Q: The target is a VOC domain-containing protein from Sphingomonadaceae, with this sequence: MLQQAKQRIDHLAIIVRSENFEAYVEKFSKILGVSFEDSIYAEDAGVRAALSWDSGLEIIAPLREEGRYWDRIQRFGEGCTVLVFGVDDIDEATARANNMGIATREWRFDPSYPWLRRFRSFRETKVEAFPPDFVMELTFSEIVPREPGDPEEMACALIEPLAS

The starting design is a 74-residue minibinder: MKLTFEEAFALIEKYENEINALVRKLRKNGWDDPELLAQLEEAKANKLEMRKYYRRSFYPEGFDDDDVEDYKVI

Computed backbone of the complex, before any changes:
């Protein structure tokens, strides 16, 4: 069961070439004794991902020879690409970084992804603390799992759903 | 055709499940079954079209279909 990470690593993203995706999912699963759920396909973003929600592992691959995920592999190869650090209060963490002169950018999420329904809220902020040749990206997260009785819609960086 | 928030999202989940079931079959039978490959492409297209409908219908100010780069997958 996923649990909100507070001032600790929330998850680690590992980027791989598309042709190696299933082999790496299997290899990590066997070596670490964890399971990954069925792949998520984000067709318009040109990526697929598999997550082990309870272990904090994400395997991600570009579906096309273009875009930021493919460019990342061309520059640094396969491997760990994003450390997502769970913070108590993402607005406070962001303000702290900005006060140090560190630029930040809150990520937006597509509300049509089914995996978002696991969460009451899902916020991540890219932290531009390192030079361009630092191989791993840092991201703050404030990710709150759903609890019984939570509304079906998700609170995220997008506006609320319209009633129909 | 006008769908509720819940109906549209349920169709997205249905197509996601269809994609995963087809991928499992293709993995077991080899990736050379033309009918399964055609069904897979149809399911992917149906999911994408419903995801577009969902975004436009319920988040019209919050998402721009042409600005996918600003959106993180996960």
């Amino acid at each position: 069961m996923l649990q909100q990470a507070k001032q600790r690593i929330d998850h680690l993203a590992i980027i791989v070439r598309s042709e190696n995706f299933e082999a790496y999912v299997e290899k990590f699963s066997k070596i670490l004794g964890v399971s990954f759920e069925d792949s998520i396909y984000a067709e318009d973003a040109g990526v697929r991902a598999a997550l082990s929600w309870d272990s904090g592992l994400e395997i991600i691959a570009p579906l096309r020879e273009e875009g930021r995920y493919w460019d990342r592999i061309q520059r640094f190869g396969e491997g760990c690409t994003v450390l997502v650090f769970g913070v108590d209060d993402i607005d406070e963490a962001t303000a702290r970084a900005n006060n140090m002169g560190i630029a930040t950018r809150e990520w937006r999420f597509d509300p049509s992804y089914p995996w978002l329904r696991r969460f009451r809220s899902f916020r991540e902020t890219k932290v531009e603390a390192f030079p361009p040749d630092f191989v791993m990206e840092l991201t703050f997260s404030e990710i709150v799992p759903r609890e019984p009785g939570d509304p079906e819609e998700m609170a995220c960086a997008l506006i609320e759903p319209l009633a129909s | 055709m006008k769908l509720t928030f819940e109906e549209a999202f349920a169709l997205i989940e249905k197509y996601e499940n269809e994609i995963n079931a087809l991928v499992r079959k293709l993995r077991k039978n080899g990736w050379d079954d033309p009918e399964l490959l055609a069904q897979l492409e149809e399911a992917k297209a149906n999911k994408l079209e419903m995801r577009k409908y969902y975004r436009r219908s319920f988040y019209p100010e919050g998402f721009d279909d042409d600005d996918v780069e600003d959106y993180k997958v996960i």

How does it sit on the target?

A: The structures are all models, and every effect on binding comes from a computed interface score rather than an experiment. The binder uses two helices and a long tail. On helix 1, F9 and I12 rest against target P114, and I19 against target Y41. On helix 2, R51 and R55 form salt bridges with target D44 and D110. The tail runs along target R108 and F109, ending with I74 among target L51, W53, E58 and W115.

Q: What happens with K44->H and V73->F?

A: The variant comes out behind the start in the prediction. On helix 2, H44 hydrogen-bonds to target E43, which the lysine only grazed. In the tail, F73 reaches target I40, A49 and Y113 but loses valine's backbone hydrogen bond to target W115. The bulky ring may displace the tail, though neither swap is isolated.

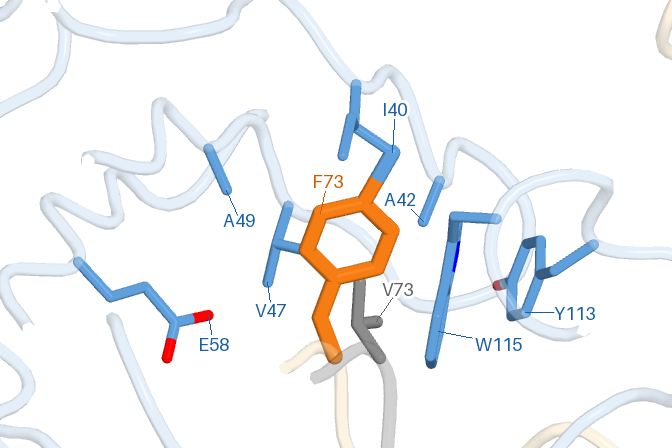
V73->F near target I40, A42, V47 and W115, with the old side chain gray, the new one orange and target residues blue. These views use one predicted model apiece and draw its polar contacts as dashes; the discussion ignores those that don't recur across predictions.

Q: What about I19->R with Y54->H?

A: This variant is far inferior by the score, so the start remains the running best. I19 lay against target Y41, and Y54, on helix 2, against target P111 and S112. The variant has no reliable placement, so it is only an inference that more polar side chains spoil this packing.

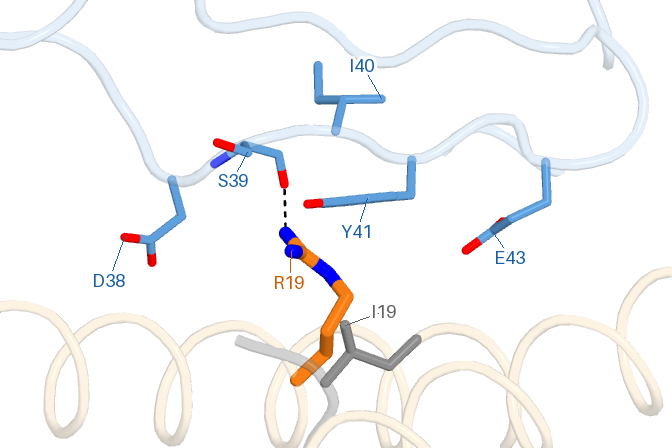
I19->R beside target D38, S39, Y41 and E43.

Q: And V23->T alone?

A: The modelled interaction gets stronger, making this the running best. On helix 1, valine only brushed target Y41, and threonine brushes both Y41 and E22. Elsewhere, binder R24 gains packing with target D38, and I74 with target M1 and F122. A hydroxyl may suit this partly polar spot, but such faint local contacts explain little.

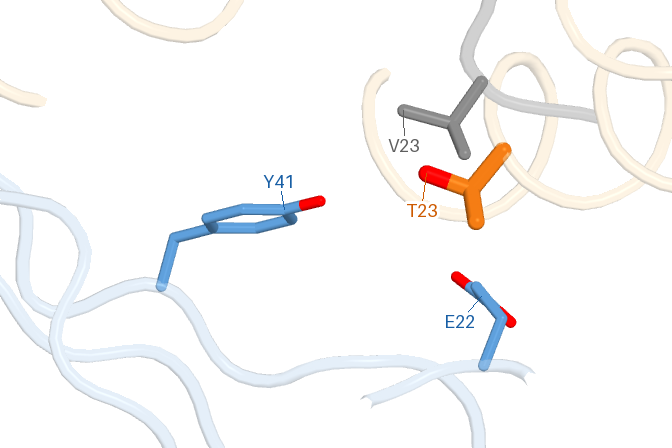
V23->T with target E22 and Y41.

Q: With T23 carried forward, what do N20->Q and K47->Q do?

A: The pair is superior by the score, and both swaps are kept. On helix 1, N20 leaned on target D38, whereas the longer Q20 hydrogen-bonds to the backbone of target S39. On helix 2, Q47 gives up lysine's hydrogen bond to target Y41 and salt bridge to E43, and binder K44 now pairs with that glutamate. Either swap could be responsible.

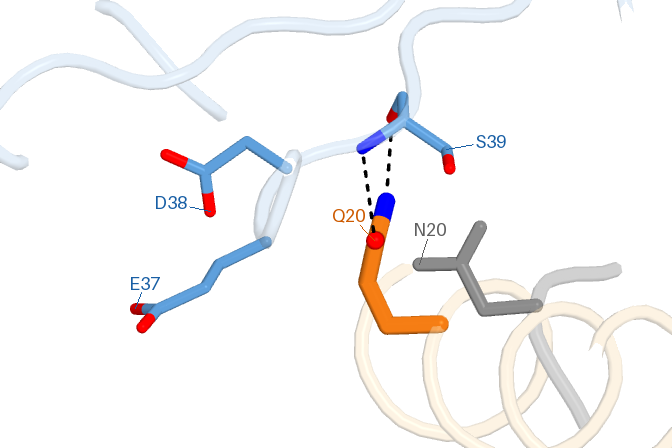
N20->Q alongside target E37, D38 and S39.

Q: How do W31->K and Y59->L fare?

A: The variant is expected to be a weaker binder than the running best. In the loop between the helices, W31 packed and hydrogen-bonded with target E22, which lysine hardly reaches. In the tail, L59 still meets target P111 and I159 but loses E160, P161 and a hydrogen bond. Losing either broad aromatic surface may be the cost.

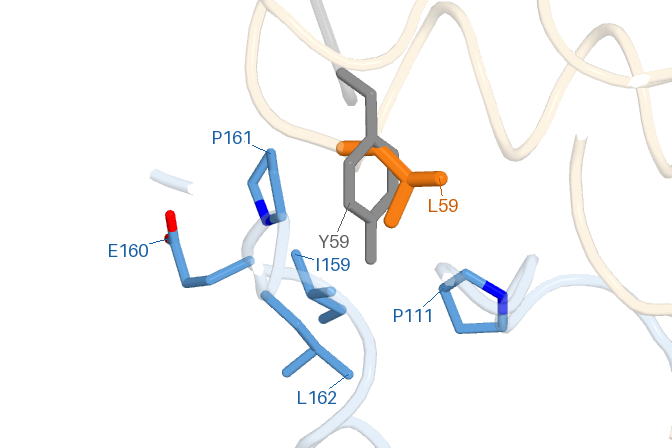
Y59->L among target P111, I159, E160 and P161.

Q: What if Q20->N is paired with V68->L?

A: The prediction is about level, and neither swap is kept. N20 makes the same hydrogen bond to the target S39 backbone, suggesting that either amide can serve. In the tail, position 68 merely trades a glancing contact with target R68 for one with target D44.

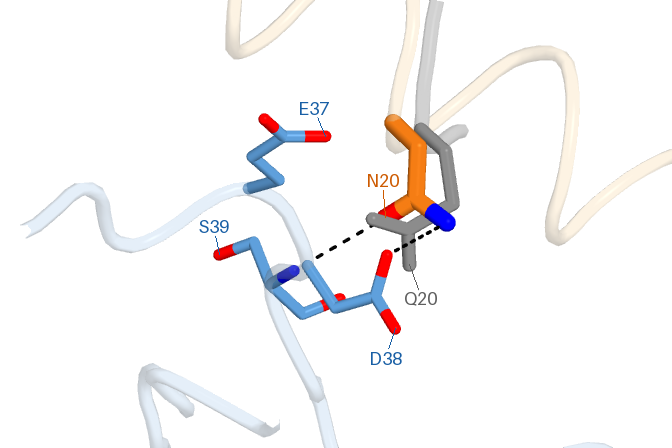
Q20->N next to target E37, D38 and S39.

Q: What does F58->M do?

A: The score hardly moves, so F58 stays. At the end of helix 2, its backbone hydrogen-bonded to the backbone of target L162 and A163, while methionine only skims target P161 and L162. Binder F63 and Y71 gain contact with target I159, which may compensate.

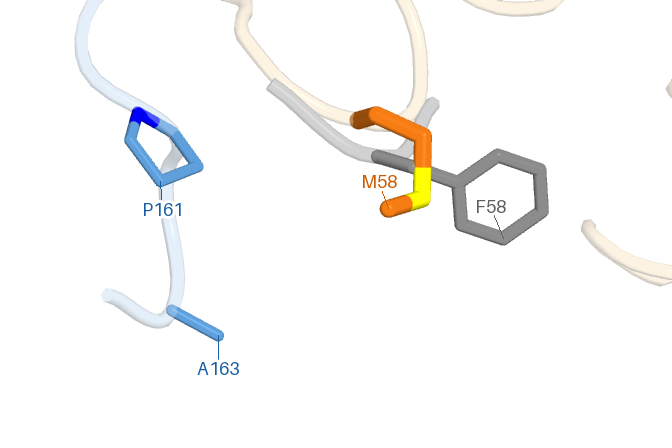
F58->M near target P161 and A163.

Q: And Y59->F?

A: The modelled interaction is essentially unchanged, and Y59 remains. Phenylalanine loses the hydrogen bond to the target I159 backbone, but retains the ring's packing and adds target L158. The hydroxyl therefore seems dispensable.

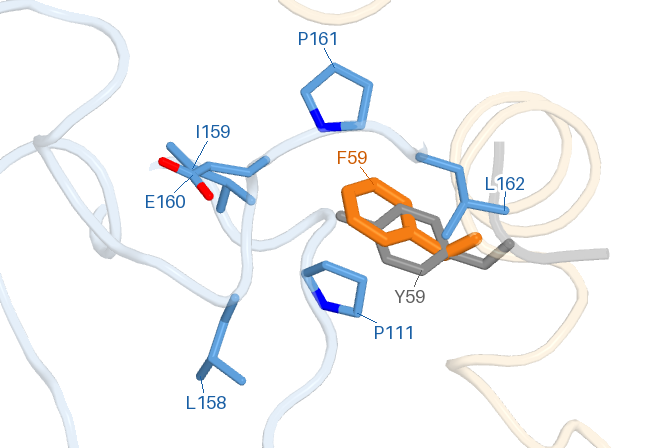
Y59->F with target P111, L158, I159 and P161.

Q: What comes of D70->Y?

A: It roughly ties with the running best by the score and is not adopted. In the tail, D70 formed salt bridges with target R105 and R108, plus a backbone hydrogen bond with the latter. Tyrosine only grazes target W107 and R108. The contacts do not explain why those losses cost so little.

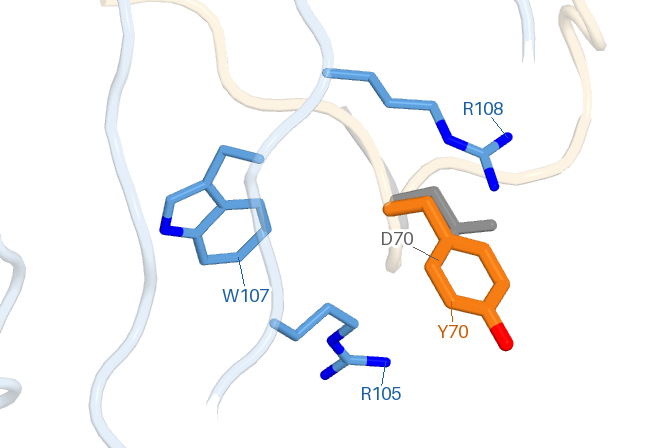
D70->Y beside target R105, W107 and R108.

Q: How about F5->M together with R51->Y?

A: That variant comes out far behind in the prediction, with no dependable pose. On helix 1, F5 rested on target P161, while R51 bridged target D44 and D110 and hydrogen-bonded to S112. Removing a positive charge between two acids is a plausible cause, but this pair cannot establish it.

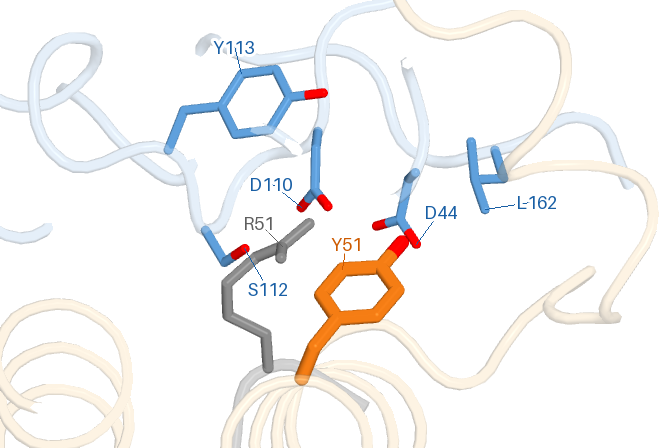
R51->Y among target D44, D110, S112 and Y113.

Q: What follows from F5->V and R27->N?

A: Predicted binding is about the same, and the running best stands. Both helix 1 positions lose steady contact: F5 had touched target P161, and R27 had paired with target E22 and packed against V25. Those contacts appear to contribute little.

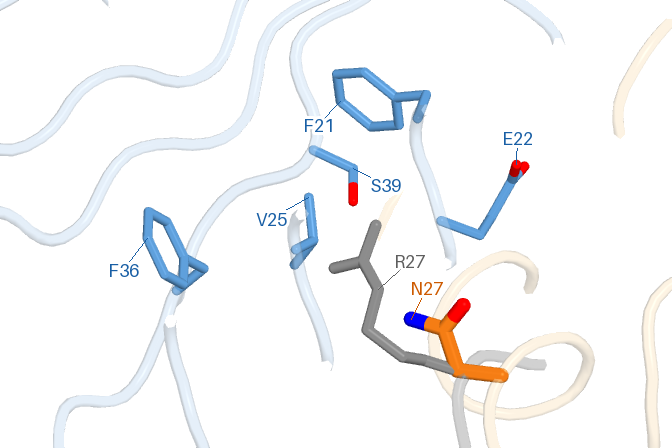
R27->N near target E22, V25 and F36.

Q: And D70->W?

A: It is level by the score, so D70 stays. Tryptophan keeps the backbone hydrogen bond with target R108 and lies against target R105, but makes neither salt bridge. Taken with the tyrosine variant, this suggests that the position does not require a negative charge.

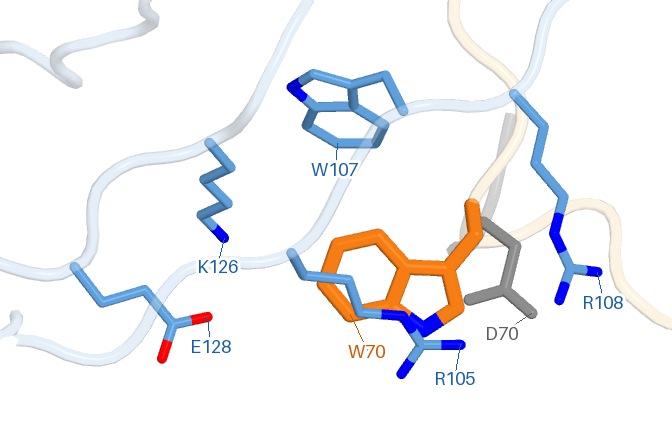
D70->W with target R105, W107 and R108.

Q: What does R51->A do on its own?

A: The modelled interaction gets weaker. Alanine barely reaches target S112, losing the hydrogen bond there, the packing on target Y113 and the salt bridges to target D44 and D110. This isolates a contribution from R51, probably because its long, positively charged side chain can span the acidic patch.

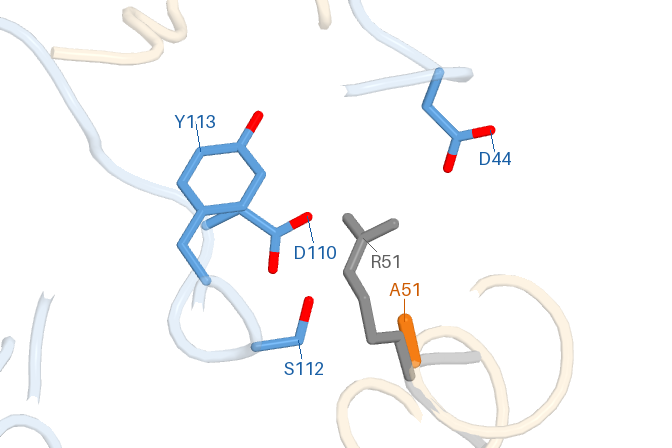
R51->A facing target D44, D110, S112 and Y113.

Q: What about R55->K with E69->Y?

A: The variant is inferior to the running best by the score. K55 keeps the salt bridge to target D110 but not the one to D44. In the tail, E69 made only fleeting contacts, whereas tyrosine meets target A45 and hydrogen-bonds to R64. Lysine may bridge two acids less readily than arginine's forked tip does, though the swaps are not separated.

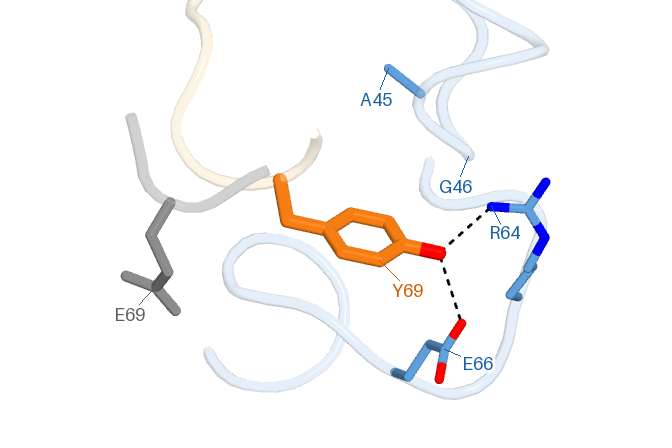
E69->Y near target A45, R64 and E66, with the old binder laid onto the new pose.

Q: How do R27->M and Y71->K turn out?

A: This is expected to be a much weaker binder, and its pose shifts. M27 leaves target E22 and V25 for Y41 and R48. In the tail, Y71 hydrogen-bonded to target R68 and R108 and packed on R108 and F109, while lysine finds no lasting partner. A positive charge may be unwelcome near those arginines. Since R27 was replaced earlier without penalty, suspicion falls on Y71->K, although methionine could also drive the shift.

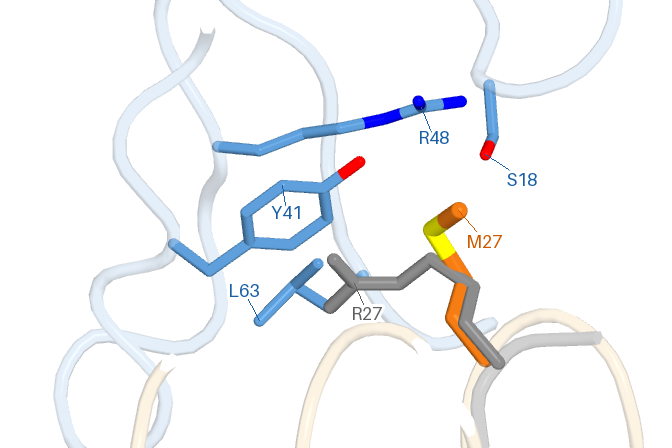
R27->M near target Y41 and R48, with the old binder laid onto the new pose.

Q: And Q20->S with T23->Y?

A: The pair comes out behind in the prediction. The short serine loses the hydrogen bond to the target S39 backbone. T23, which hydrogen-bonds to target Y41 in the running best, gives way to a ring that engages target D38 and R48. Binder K44 also loses its salt bridge to target E43. The new contacts apparently fail to repay these losses.

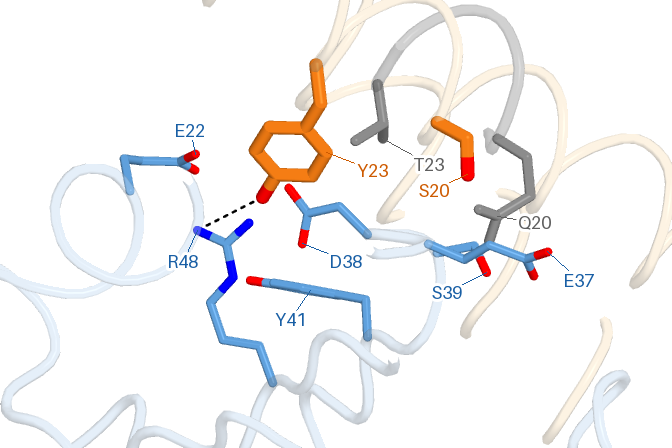
T23->Y and Q20->S beside target D38, S39, Y41 and R48.

Q: What happens with T23->V and D70->E?

A: The variant is far inferior by the score and cannot be placed with confidence. Valine removes the hydroxyl that bonded to target Y41, and glutamate lengthens the acid that paired with target R105 and R108. The size of the drop is unexplained, since the start had V23 and position 70 tolerated aromatic rings.

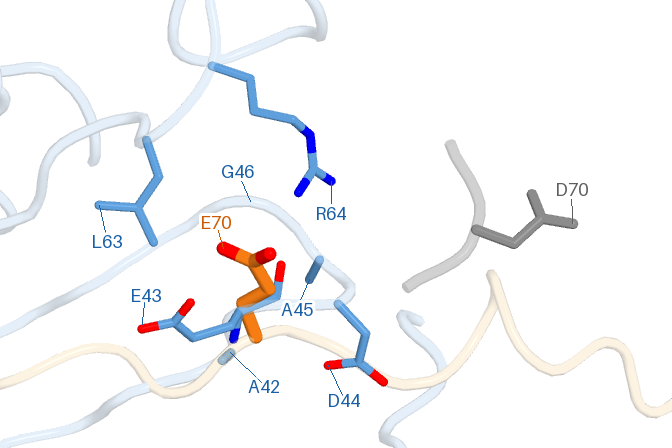
D70->E with target D44, A45 and R64, the variant laid onto the earlier design's pose.

Q: What do F5->M and E16->Q do?

A: The modelled interaction gets stronger, and both helix 1 swaps are kept. M5 leaves target P161 and just brushes C156. Q16 retains glutamate's packing on target P114 and adds hydrogen bonds to target S39, including its backbone. An amide can donate hydrogen bonds and avoids a negative charge near the target's acids, so Q16 is the likelier contributor, though it is not isolated.

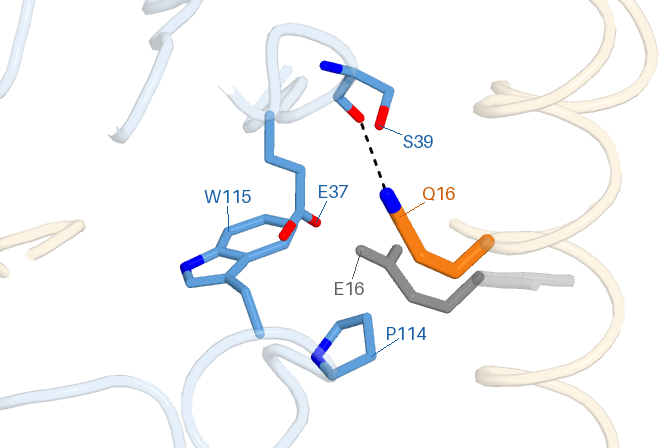
E16->Q among target E37, S39, P114 and W115.

Q: Which design is best overall?

A: That variant, which carries F5->M, E16->Q, N20->Q, V23->T and K47->Q. It comes out far ahead of the start in the prediction, with a confidently modelled interface.

Its sequence is: MKLTMEEAFALIEKYQNEIQALTRKLRKNGWDDPELLAQLEEAKANQLEMRKYYRRSFYPEGFDDDDVEDYKVI

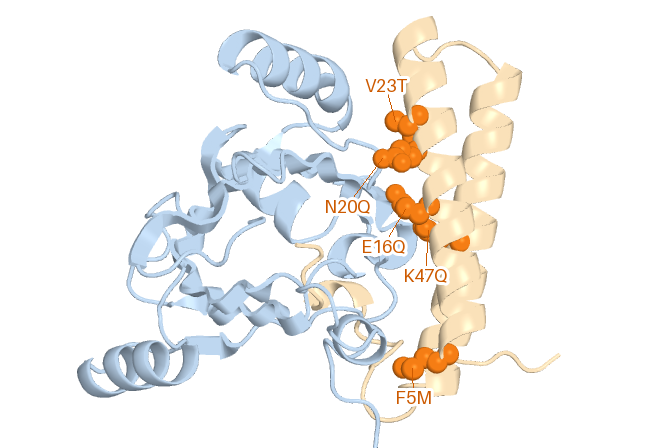
The whole final complex, with the target pale blue, the binder pale orange and the side chains that differ from the start as orange spheres.

Q: What does this target want from a binder?

A: The predictions favor arginines on helix 2 facing target D44 and D110, with direct evidence for R51 and suggestive evidence for R55. On helix 1, they favor neutral polar side chains near target S39: amides at 16 and 20, and threonine at 23. Beside these, binder F9, I12 and I19 supply nonpolar packing on target P114 and Y41.

The best model also keeps aromatic rings at binder positions 31, 54, 59 and 71, and ends with K72 paired to target E124 and with V73 and I74 against largely nonpolar surface. Binder positions 5, 58 and 70 appear more permissive.

The predictions argue against cutting R51 down to alanine. More tentatively, because these swaps came in pairs, they disfavor positive charge at 19 or 71, large rings at 23, 51 or 73, and T23->V combined with D70->E.